# Fitting a nanobody to a helix and loop of a DUF1659 protein

The site on this DUF1659 domain-containing protein from Bacillota poses a problem of mixed chemistry. A helix displays negatively charged aspartates right beside valines, leucines and glycines, while a neighbouring loop offers an asparagine, a lysine and backbone hydrogen-bonding groups. A binder has to cover the nonpolar surface without stranding the polar groups away from water or a partner.

Target sequence: MAVVNNMINSTMQLYLEKGIDADGDPVFGRKSYSNIKLTALEQDVYDVGVGLAGLQQHTLNKIFRIDKGSLDNETTI

Starting nanobody: QVQLQESGGGLVQAGGSLRLSCAVSGSGFLLIRADWYRQAPGKQRELVASLLGPSGTNYADSVKGRFTITRDNAKNTVYLQMNSLKPEDTAVYYCHALVLILGSRLTLEHYWGQGTQVTVSS

Computed backbone of the complex, before any changes:
């Protein structure tokens, strides 16, 4: 009898500066890239985030990696 | 599906210049980071230059001020301009790429070229 974490997906989410409001504060937006390979290295994910932001001429604030899994009881019969 | 082909190596006298090219072929990818490595006989492969995104460059101390990495996105080609070459720059030069493969699952992959010989005579 064992509860396991069955990984479903991995998402990279970029928080990007979209500009500055009237008070001089940054305005943020986000872009999400779902279905990243579950075994992708964090350094490679980070570099992809930085590279994409630069190639799209955006200022990068933060990169998140969001992993989703289901917790299942996969007891063998 | 993604292939890297180096060119532009050869024999050059000390003080000379060469420009290496790395043609990145294939479809359904974005080139995220391009690197040049080199390996001299009996030595470990070392990073020479790196370009992350459009302009994030980094250079080994031994080549700063002499080498320049650039990319041409229209041609999917990465260049290494090597000036003021020294005999110690003699090595096989390898192109390396971190790419994002576009598809139903986004995949981060590393690719290497087969290398091009650079020989600097004194």
């Amino acid at each position: 009898m064992a509860v396991v974490n069955n990984m479903i997906n991995s998402t990279m989410q970029l928080y990007l500066e979209k500009g500055i409001d009237a008070d001089g504060d940054p305005v943020f937006g986000r872009k999400s890239y779902s279905n990243i390979k579950l075994t992708a290295l964090e350094q490679d994910v980070y570099d992809v985030g930085v590279g994409l932001a630069g190639l799209q001429q955006h200022t990068l604030n933060k990169i998140f990696r969001i992993d989703k899994g289901s917790l299942d009881n996969e007891t063998t019969i | 599906q993604v292939q890297l082909q180096e060119s532009g190596g050869g024999l050059v006298q000390a003080g000379g210049s060469l420009r290496l090219s790395c043609a990145v072929s294939g479809s359904g990818f974005l080139l995220i980071r391009a690197d040049w490595y080199r390996q001299a006989p009996g030595k470990q492969r070392e990073l020479v230059a790196s370009l992350l995104g459009p302009s994030g460059t980094n250079y080994a101390d031994s080549v700063k001020g002499r080498f320049t990495i650039t990319r041409d996105n229209a041609k999917n080609t990465v260049y290494l301009q090597m000036n003021s070459l020294k005999p110690e720059d003699t090595a096989v030069y390898y192109c390396h790429a971190l790419v994002l493969i576009l598809g139903s699952r986004l995949t981060l992959e590393h690719y290497w070229g087969q290398g091009t010989q650079v020989t600097v005579s004194s």

All structures and binding effects described here are computed, and none is measured. Residues are numbered sequentially along each chain, without an antibody numbering scheme.

In the starting model, the binder's CDR1 and CDR2 loops lie against the helix, and CDR3 spans both the helix and the target loop around Asn35. Each variant is compared with the parent sequence, meaning the best design up to that point.

## Arginine 33 to lysine

Mutating arginine 33 to lysine in the binder's CDR1 comes out ahead in the prediction. Both side chains form a salt bridge with target Asp47, so the contacts do not explain the gain. Lysine may simply fit the same charge into this space more easily. Lys33 joins the parent sequence.

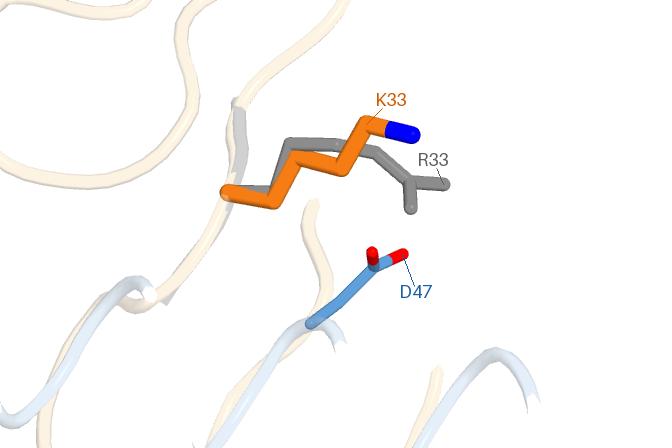
Arginine 33 to lysine beside target Asp47, with the old side chain gray, the new one orange and the target blue. Each close-up shows one of several predicted models, with close polar atoms joined by dashes; some don't hold up in repeat predictions, and the text doesn't count them.

## Leucine 52 to tryptophan

Changing the binder's leucine 52 to tryptophan is expected to hurt badly. This CDR2 leucine rests against target Asp47 and Val50, and with tryptophan the model finds no reliable arrangement of the complex. The indole is probably too large for the space beside the helix. Leucine stays.

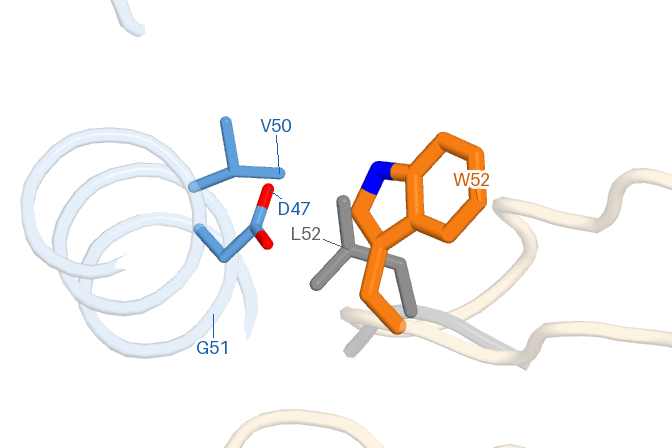
Leucine 52 to tryptophan, with target Asp47, Val50 and Gly51.

## Serine 104 to glutamine

With serine 104 changed to glutamine, the nanobody is about as likely to bind, by the model. Either residue only grazes target Asn35 from this CDR3 position, so the longer amide appears to find no useful partner. The parent sequence keeps serine.

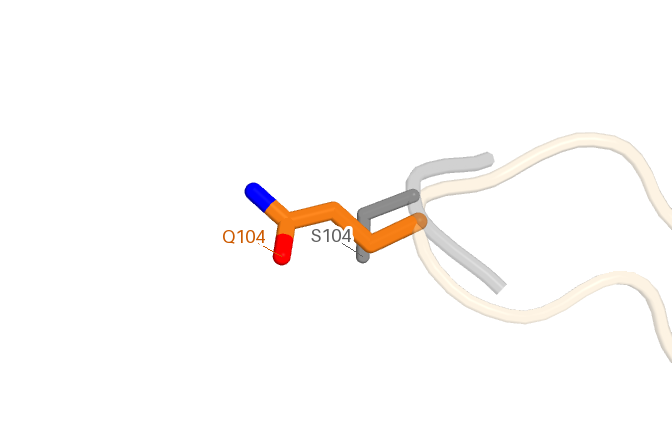
Serine 104 to glutamine, with no target residue near enough to be drawn.

## Glycine 53 to aspartate

The mutation of glycine 53 to aspartate in CDR2 comes out behind in the prediction. The glycine lightly brushes target Gly51 and Leu55, whereas the variant cannot be placed with confidence. Aspartate plausibly crowds the helix and brings a charge to a surface with nothing to balance it. Glycine is retained.

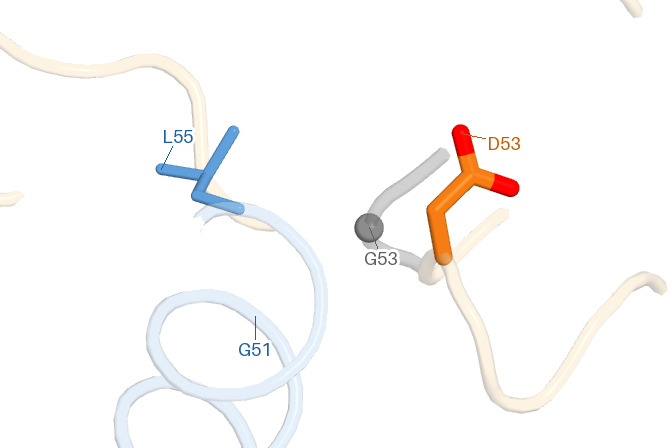
Glycine 53 to aspartate, near target Gly51 and Leu55.

## Proline 54 to serine and leucine 108 to arginine

A variant combining proline 54 to serine with leucine 108 to arginine is far less likely to bind, by the model. In the parent sequence, CDR2's Pro54 lies on target Gly54 and Leu55, and CDR3's Leu108 covers target Asp44, Val45 and Val48.

The variant yields no dependable structure. Serine may give up nonpolar contact, and arginine may force a charge against the valines, but their effects cannot be separated. Neither is kept.

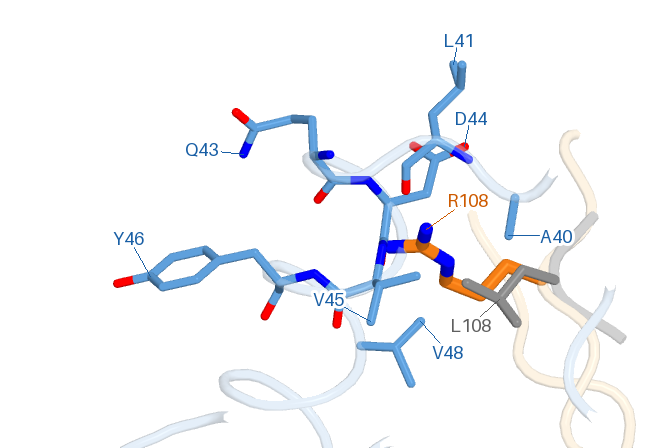
Leucine 108 to arginine, laid onto the earlier design's pose, among target residues including Ala40, Asp44, Val45 and Val48.

## Leucine 98 to proline

Turning leucine 98 to proline is expected to hurt. The leucine, near the start of CDR3, contacts target Asp44 and Val48, and the binding geometry becomes uncertain without it. Proline has a shorter reach and no backbone amide hydrogen, so it could both lose contact and distort the base of the loop. The mutation is dropped.

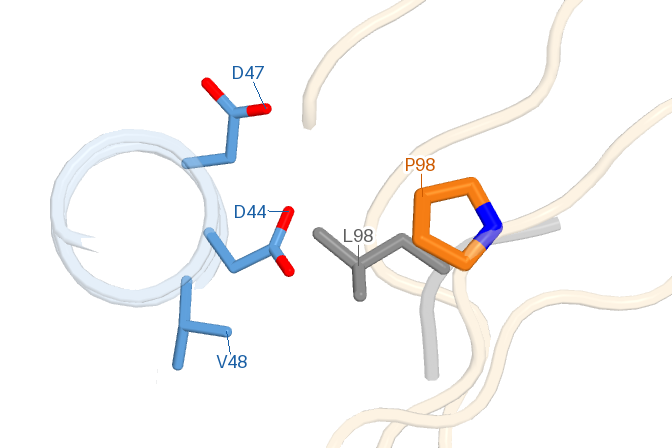
Leucine 98 to proline, with target Asp44, Asp47 and Val48.

## Isoleucine 32 to asparagine

The prediction puts isoleucine 32 to asparagine behind the parent sequence. From CDR1, the isoleucine presses against target Val48 and Leu52. The variant has no trustworthy pose, but a likely cost is that an amide must shed water to sit on side chains that offer no hydrogen bonds. Isoleucine remains.

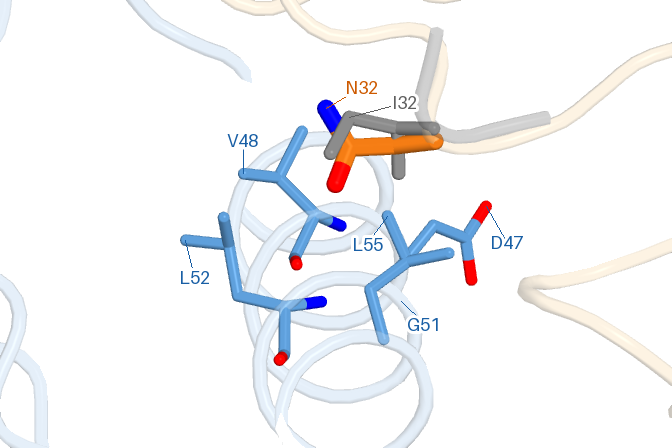
Isoleucine 32 to asparagine, with target Val48, Gly51, Leu52 and their neighbours.

## Leucine 108 to glutamine

Mutating leucine 108 to glutamine is expected to make little difference. Glutamine keeps the contact with target Asp44 and trades target Val45 and Val48 for Ala40, while binder Leu98 loses touch with target Asp44 and Val48. The position seems to tolerate a neutral polar group, perhaps because it borders both charged and nonpolar surface. The parent sequence is unchanged.

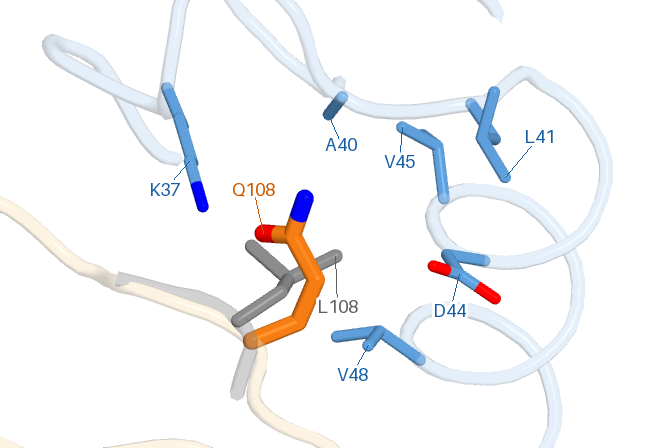
Leucine 108 to glutamine, among target residues including Ala40, Asp44, Val45 and Val48.

## Proline 54 to tyrosine

By the model, changing proline 54 to tyrosine makes the nanobody less likely to bind. Proline covers target Gly54 and Leu55, but tyrosine keeps only Leu55. A glycine leaves the helix backbone exposed, and a compact ring probably settles there better than a long aromatic side chain. Proline is kept.

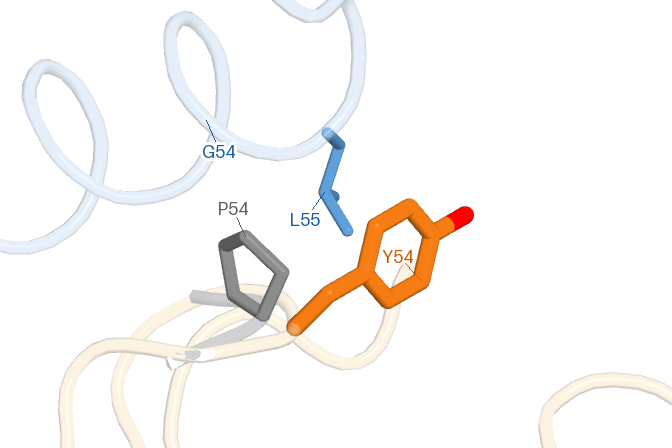
Proline 54 to tyrosine, beside target Gly54 and Leu55.

## Glycine 53 to valine

The variant taking glycine 53 to valine comes out far behind in the prediction. The light contact with target Gly51 and Leu55 gives way to an unresolved binding mode. Valine is uncharged, so together with the aspartate result this points to a lack of room, or to a backbone shape that only glycine adopts easily. The variant is set aside.

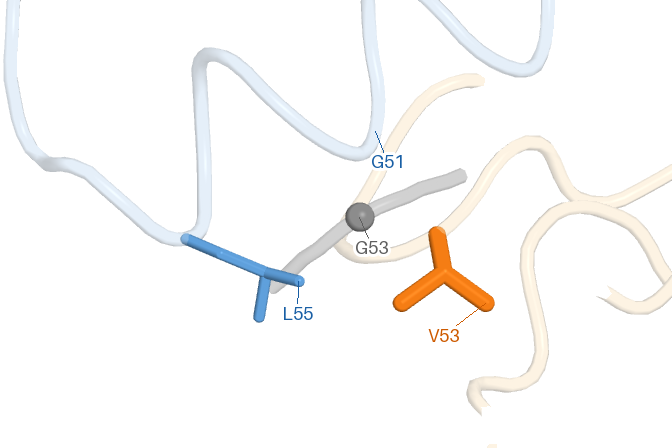
Glycine 53 to valine, with target Gly51 and Leu55.

## Leucine 98 to tyrosine

Changing leucine 98 to tyrosine is expected to hurt severely. Leucine fits against target Asp44 and Val48, but no convincing complex emerges with the larger phenol ring. Since proline also falls behind, this binder position appears to suit a medium-sized aliphatic residue with an ordinary backbone. Leu98 stays.

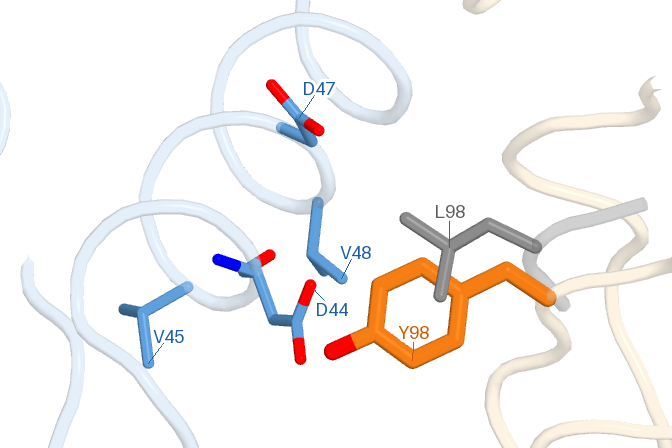
Leucine 98 to tyrosine, near target Asp44, Val45, Asp47 and Val48.

## Leucine 52 to isoleucine

Mutating the binder's leucine 52 to isoleucine comes out about level in the prediction. Both isomers lean on target Asp47 and Val50. Set beside the tryptophan variant, this suggests that size matters more here than where the side chain branches. The parent sequence retains leucine.

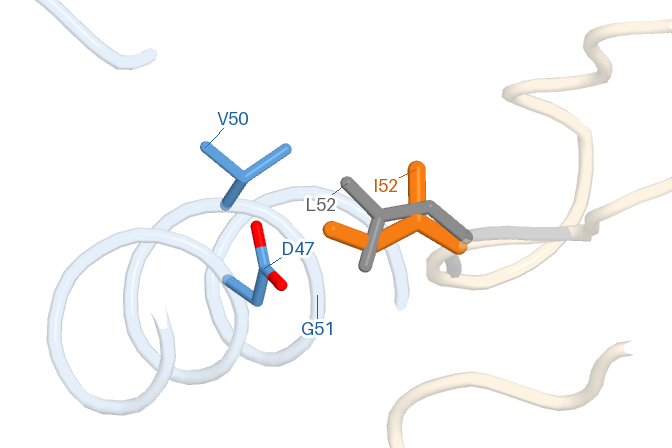
Leucine 52 to isoleucine, with target Asp47, Val50 and Gly51.

## Isoleucine 32 to leucine and glycine 53 to leucine

Together, isoleucine 32 to leucine and glycine 53 to leucine leave the nanobody much less likely to bind, by the model. In the parent sequence, Ile32 meets target Val48 and Leu52, and Gly53 skims target Gly51 and Leu55. The variant's placement is too uncertain to interpret. Earlier results cast suspicion on the loss of glycine, though the mutation at 32 may contribute. Both are discarded.

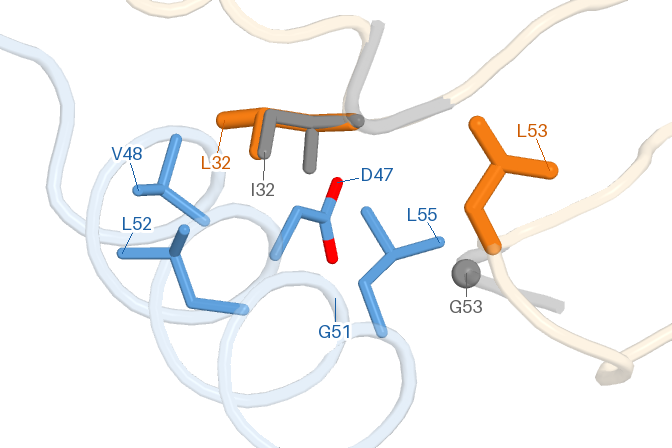
Isoleucine 32 to leucine and glycine 53 to leucine, laid onto the earlier design's pose, with target Asp47, Val48, Gly51, Leu52 and Leu55.

## Arginine 105 to isoleucine and leucine 108 to asparagine

Pairing arginine 105 to isoleucine with leucine 108 to asparagine in CDR3 is expected to help. In the parent sequence, Arg105 makes only glancing contact with target Asn35 and Lys37, whereas Ile105 settles against Lys37. This may relieve repulsion between positive charges and make use of the lysine's hydrocarbon stem.

Asn108 exchanges leucine's packing against target Asp44, Val45 and Val48 for a hydrogen bond to Asp44, and binder Leu98 loses contact with target Val48. Either mutation or both could supply the gain, and both enter the parent sequence.

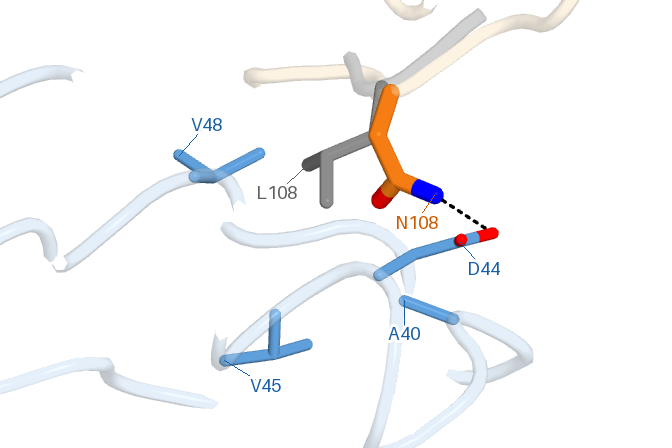
Leucine 108 to asparagine, with target Ala40, Asp44, Val45 and Val48.

## Leucine 100 to tyrosine

Changing leucine 100 to tyrosine in CDR3 comes out behind in the prediction. Leucine touches target Val48 and Leu52, while tyrosine reaches only the latter. Binder Ile32, Leu98 and Asn108 gain packing against target Gly51, Val48 and Asp44 respectively, but binder Leu106 loses its backbone hydrogen bond with target Lys37. The ring may shift CDR3 off the target loop, at a cost the added packing does not repay. Leucine is retained.

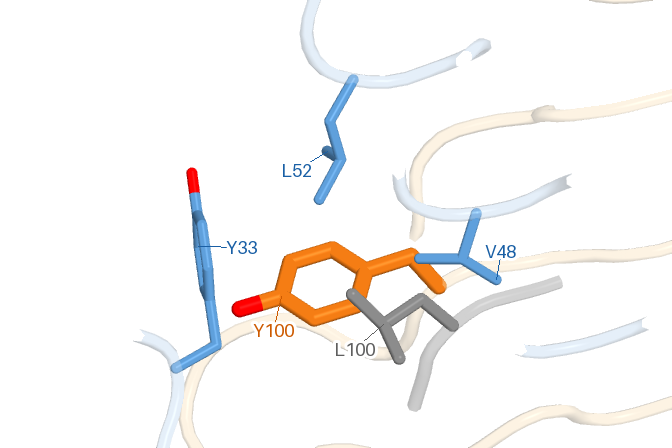
Leucine 100 to tyrosine, near target Tyr33, Val48 and Leu52.

## Asparagine 108 to proline

With asparagine 108 mutated to proline, the nanobody is far more likely to bind, by the model. The hydrogen bond to target Asp44 is replaced by a ring nestled against target Ala40, Asp44 and Val48. Binder Leu98 gains contact with target Asp47, and binder Thr107 with target Lys37.

There are losses too: the salt bridges from binder Lys33 to target Asp47 and from binder Glu109 to target Lys37 disappear, as does the contact of binder Leu100 with target Leu52. Proline may outweigh these by holding CDR3 in a shape that fits the site. Pro108 is carried forward.

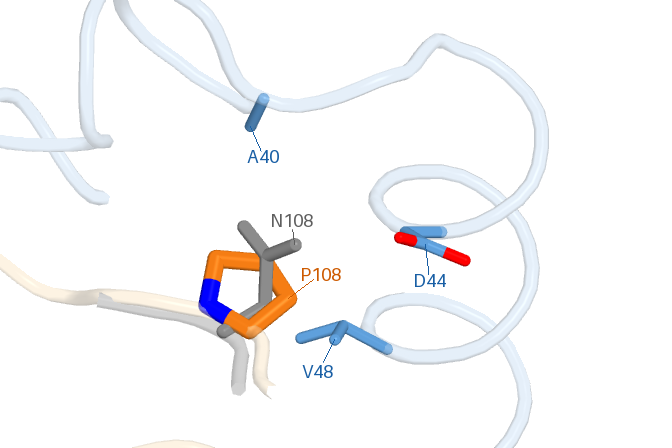
Asparagine 108 to proline, with target Ala40, Asp44 and Val48.

## Isoleucine 32 to serine

The mutation of isoleucine 32 to serine is expected to hurt. Serine still touches target Val48 but no longer reaches target Leu52, which binder Leu30 now contacts. Binder Lys33 regains its salt bridge with target Asp47, and binder Leu98 again meets target Val48, yet these do not compensate. As with asparagine, a polar residue seems a poor match for this hydrophobic patch. Ile32 stays.

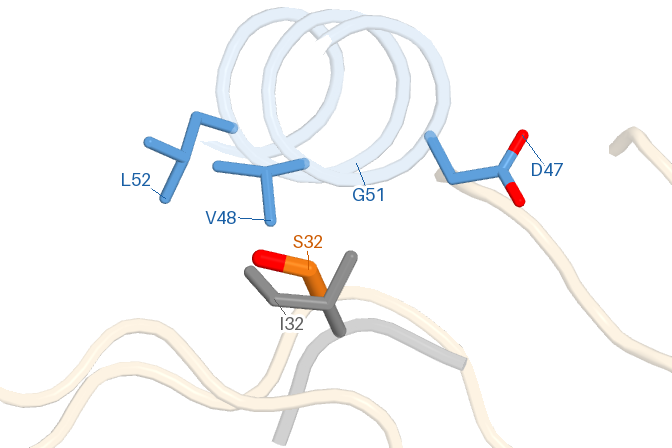
Isoleucine 32 to serine, with target Asp47, Val48, Gly51 and Leu52.

## Proline 108 to isoleucine

In the prediction, proline 108 to isoleucine comes out behind. Isoleucine keeps target Asp44 and Val48 and swaps Ala40 for Val45, while binder Leu100 recovers its contact with target Leu52. Ample nonpolar contact remains, so proline's advantage probably lies in its ring shape or backbone restraint. The parent sequence keeps proline.

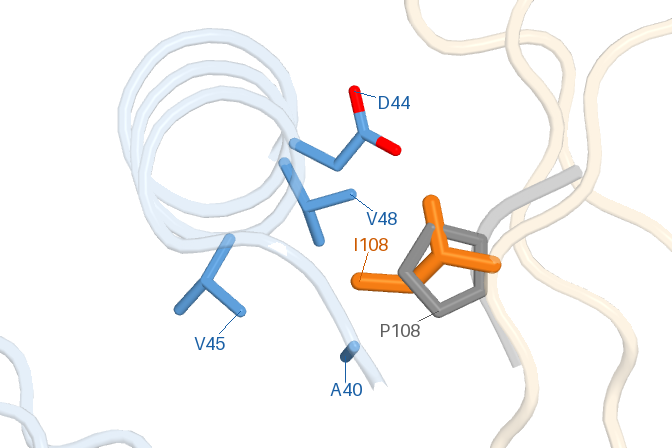
Proline 108 to isoleucine, with target Ala40, Asp44, Val45 and Val48.

## The resulting nanobody

The best design overall carries arginine 33 to lysine, arginine 105 to isoleucine and leucine 108 to proline, the last by way of asparagine. It comes out far ahead of the starting nanobody in the prediction, with a confidently modelled interface.

Final sequence: QVQLQESGGGLVQAGGSLRLSCAVSGSGFLLIKADWYRQAPGKQRELVASLLGPSGTNYADSVKGRFTITRDNAKNTVYLQMNSLKPEDTAVYYCHALVLILGSILTPEHYWGQGTQVTVSS

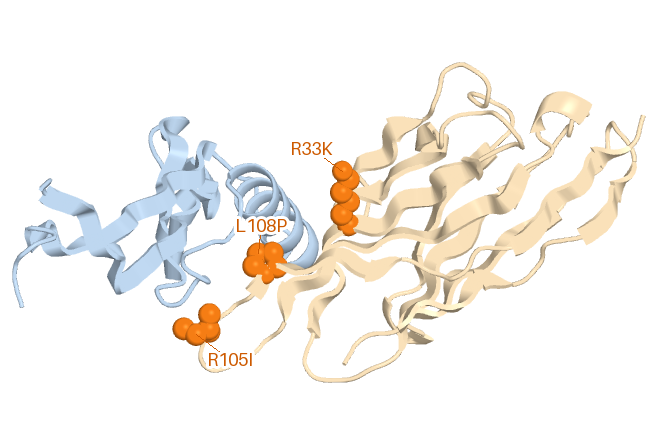
The whole final complex, with the target pale blue, the binder pale orange and the side chains that differ from the start as orange spheres.

## What this target wants from a binder

Along the helix, the predictions favor compact nonpolar side chains: binder Ile32 on target Val48 and Leu52, leucine or isoleucine at binder position 52 on target Asp47 and Val50, and binder Pro54 on target Gly54 and Leu55, with glycine kept just before that proline. In CDR3, Leu98 lies against target Asp44 and Asp47, and Leu100 against target Val48. Proline is the preferred residue at binder position 108, over target Ala40, Asp44 and Val48.

At the target loop, binder Leu106 pairs its backbone with target Asn35 and Lys37 and rests against Tyr33, while binder Ile105 and Thr107 contact target Lys37. Binder His110 hydrogen-bonds to target Asp44. Of these, only position 105 is varied, and never alone, so their individual worth is uncertain. Lysine is favored over arginine at binder position 33, although its salt bridge is absent from the final model.

The predictions argue against aromatic bulk at binder positions 52, 54, 98 and 100, polar residues at 32, proline at 98, and every side chain tried at 53. Close fit to the helix and preserved backbone pairing with the loop appear to matter more for predicted binding than larger side chains or extra salt bridges.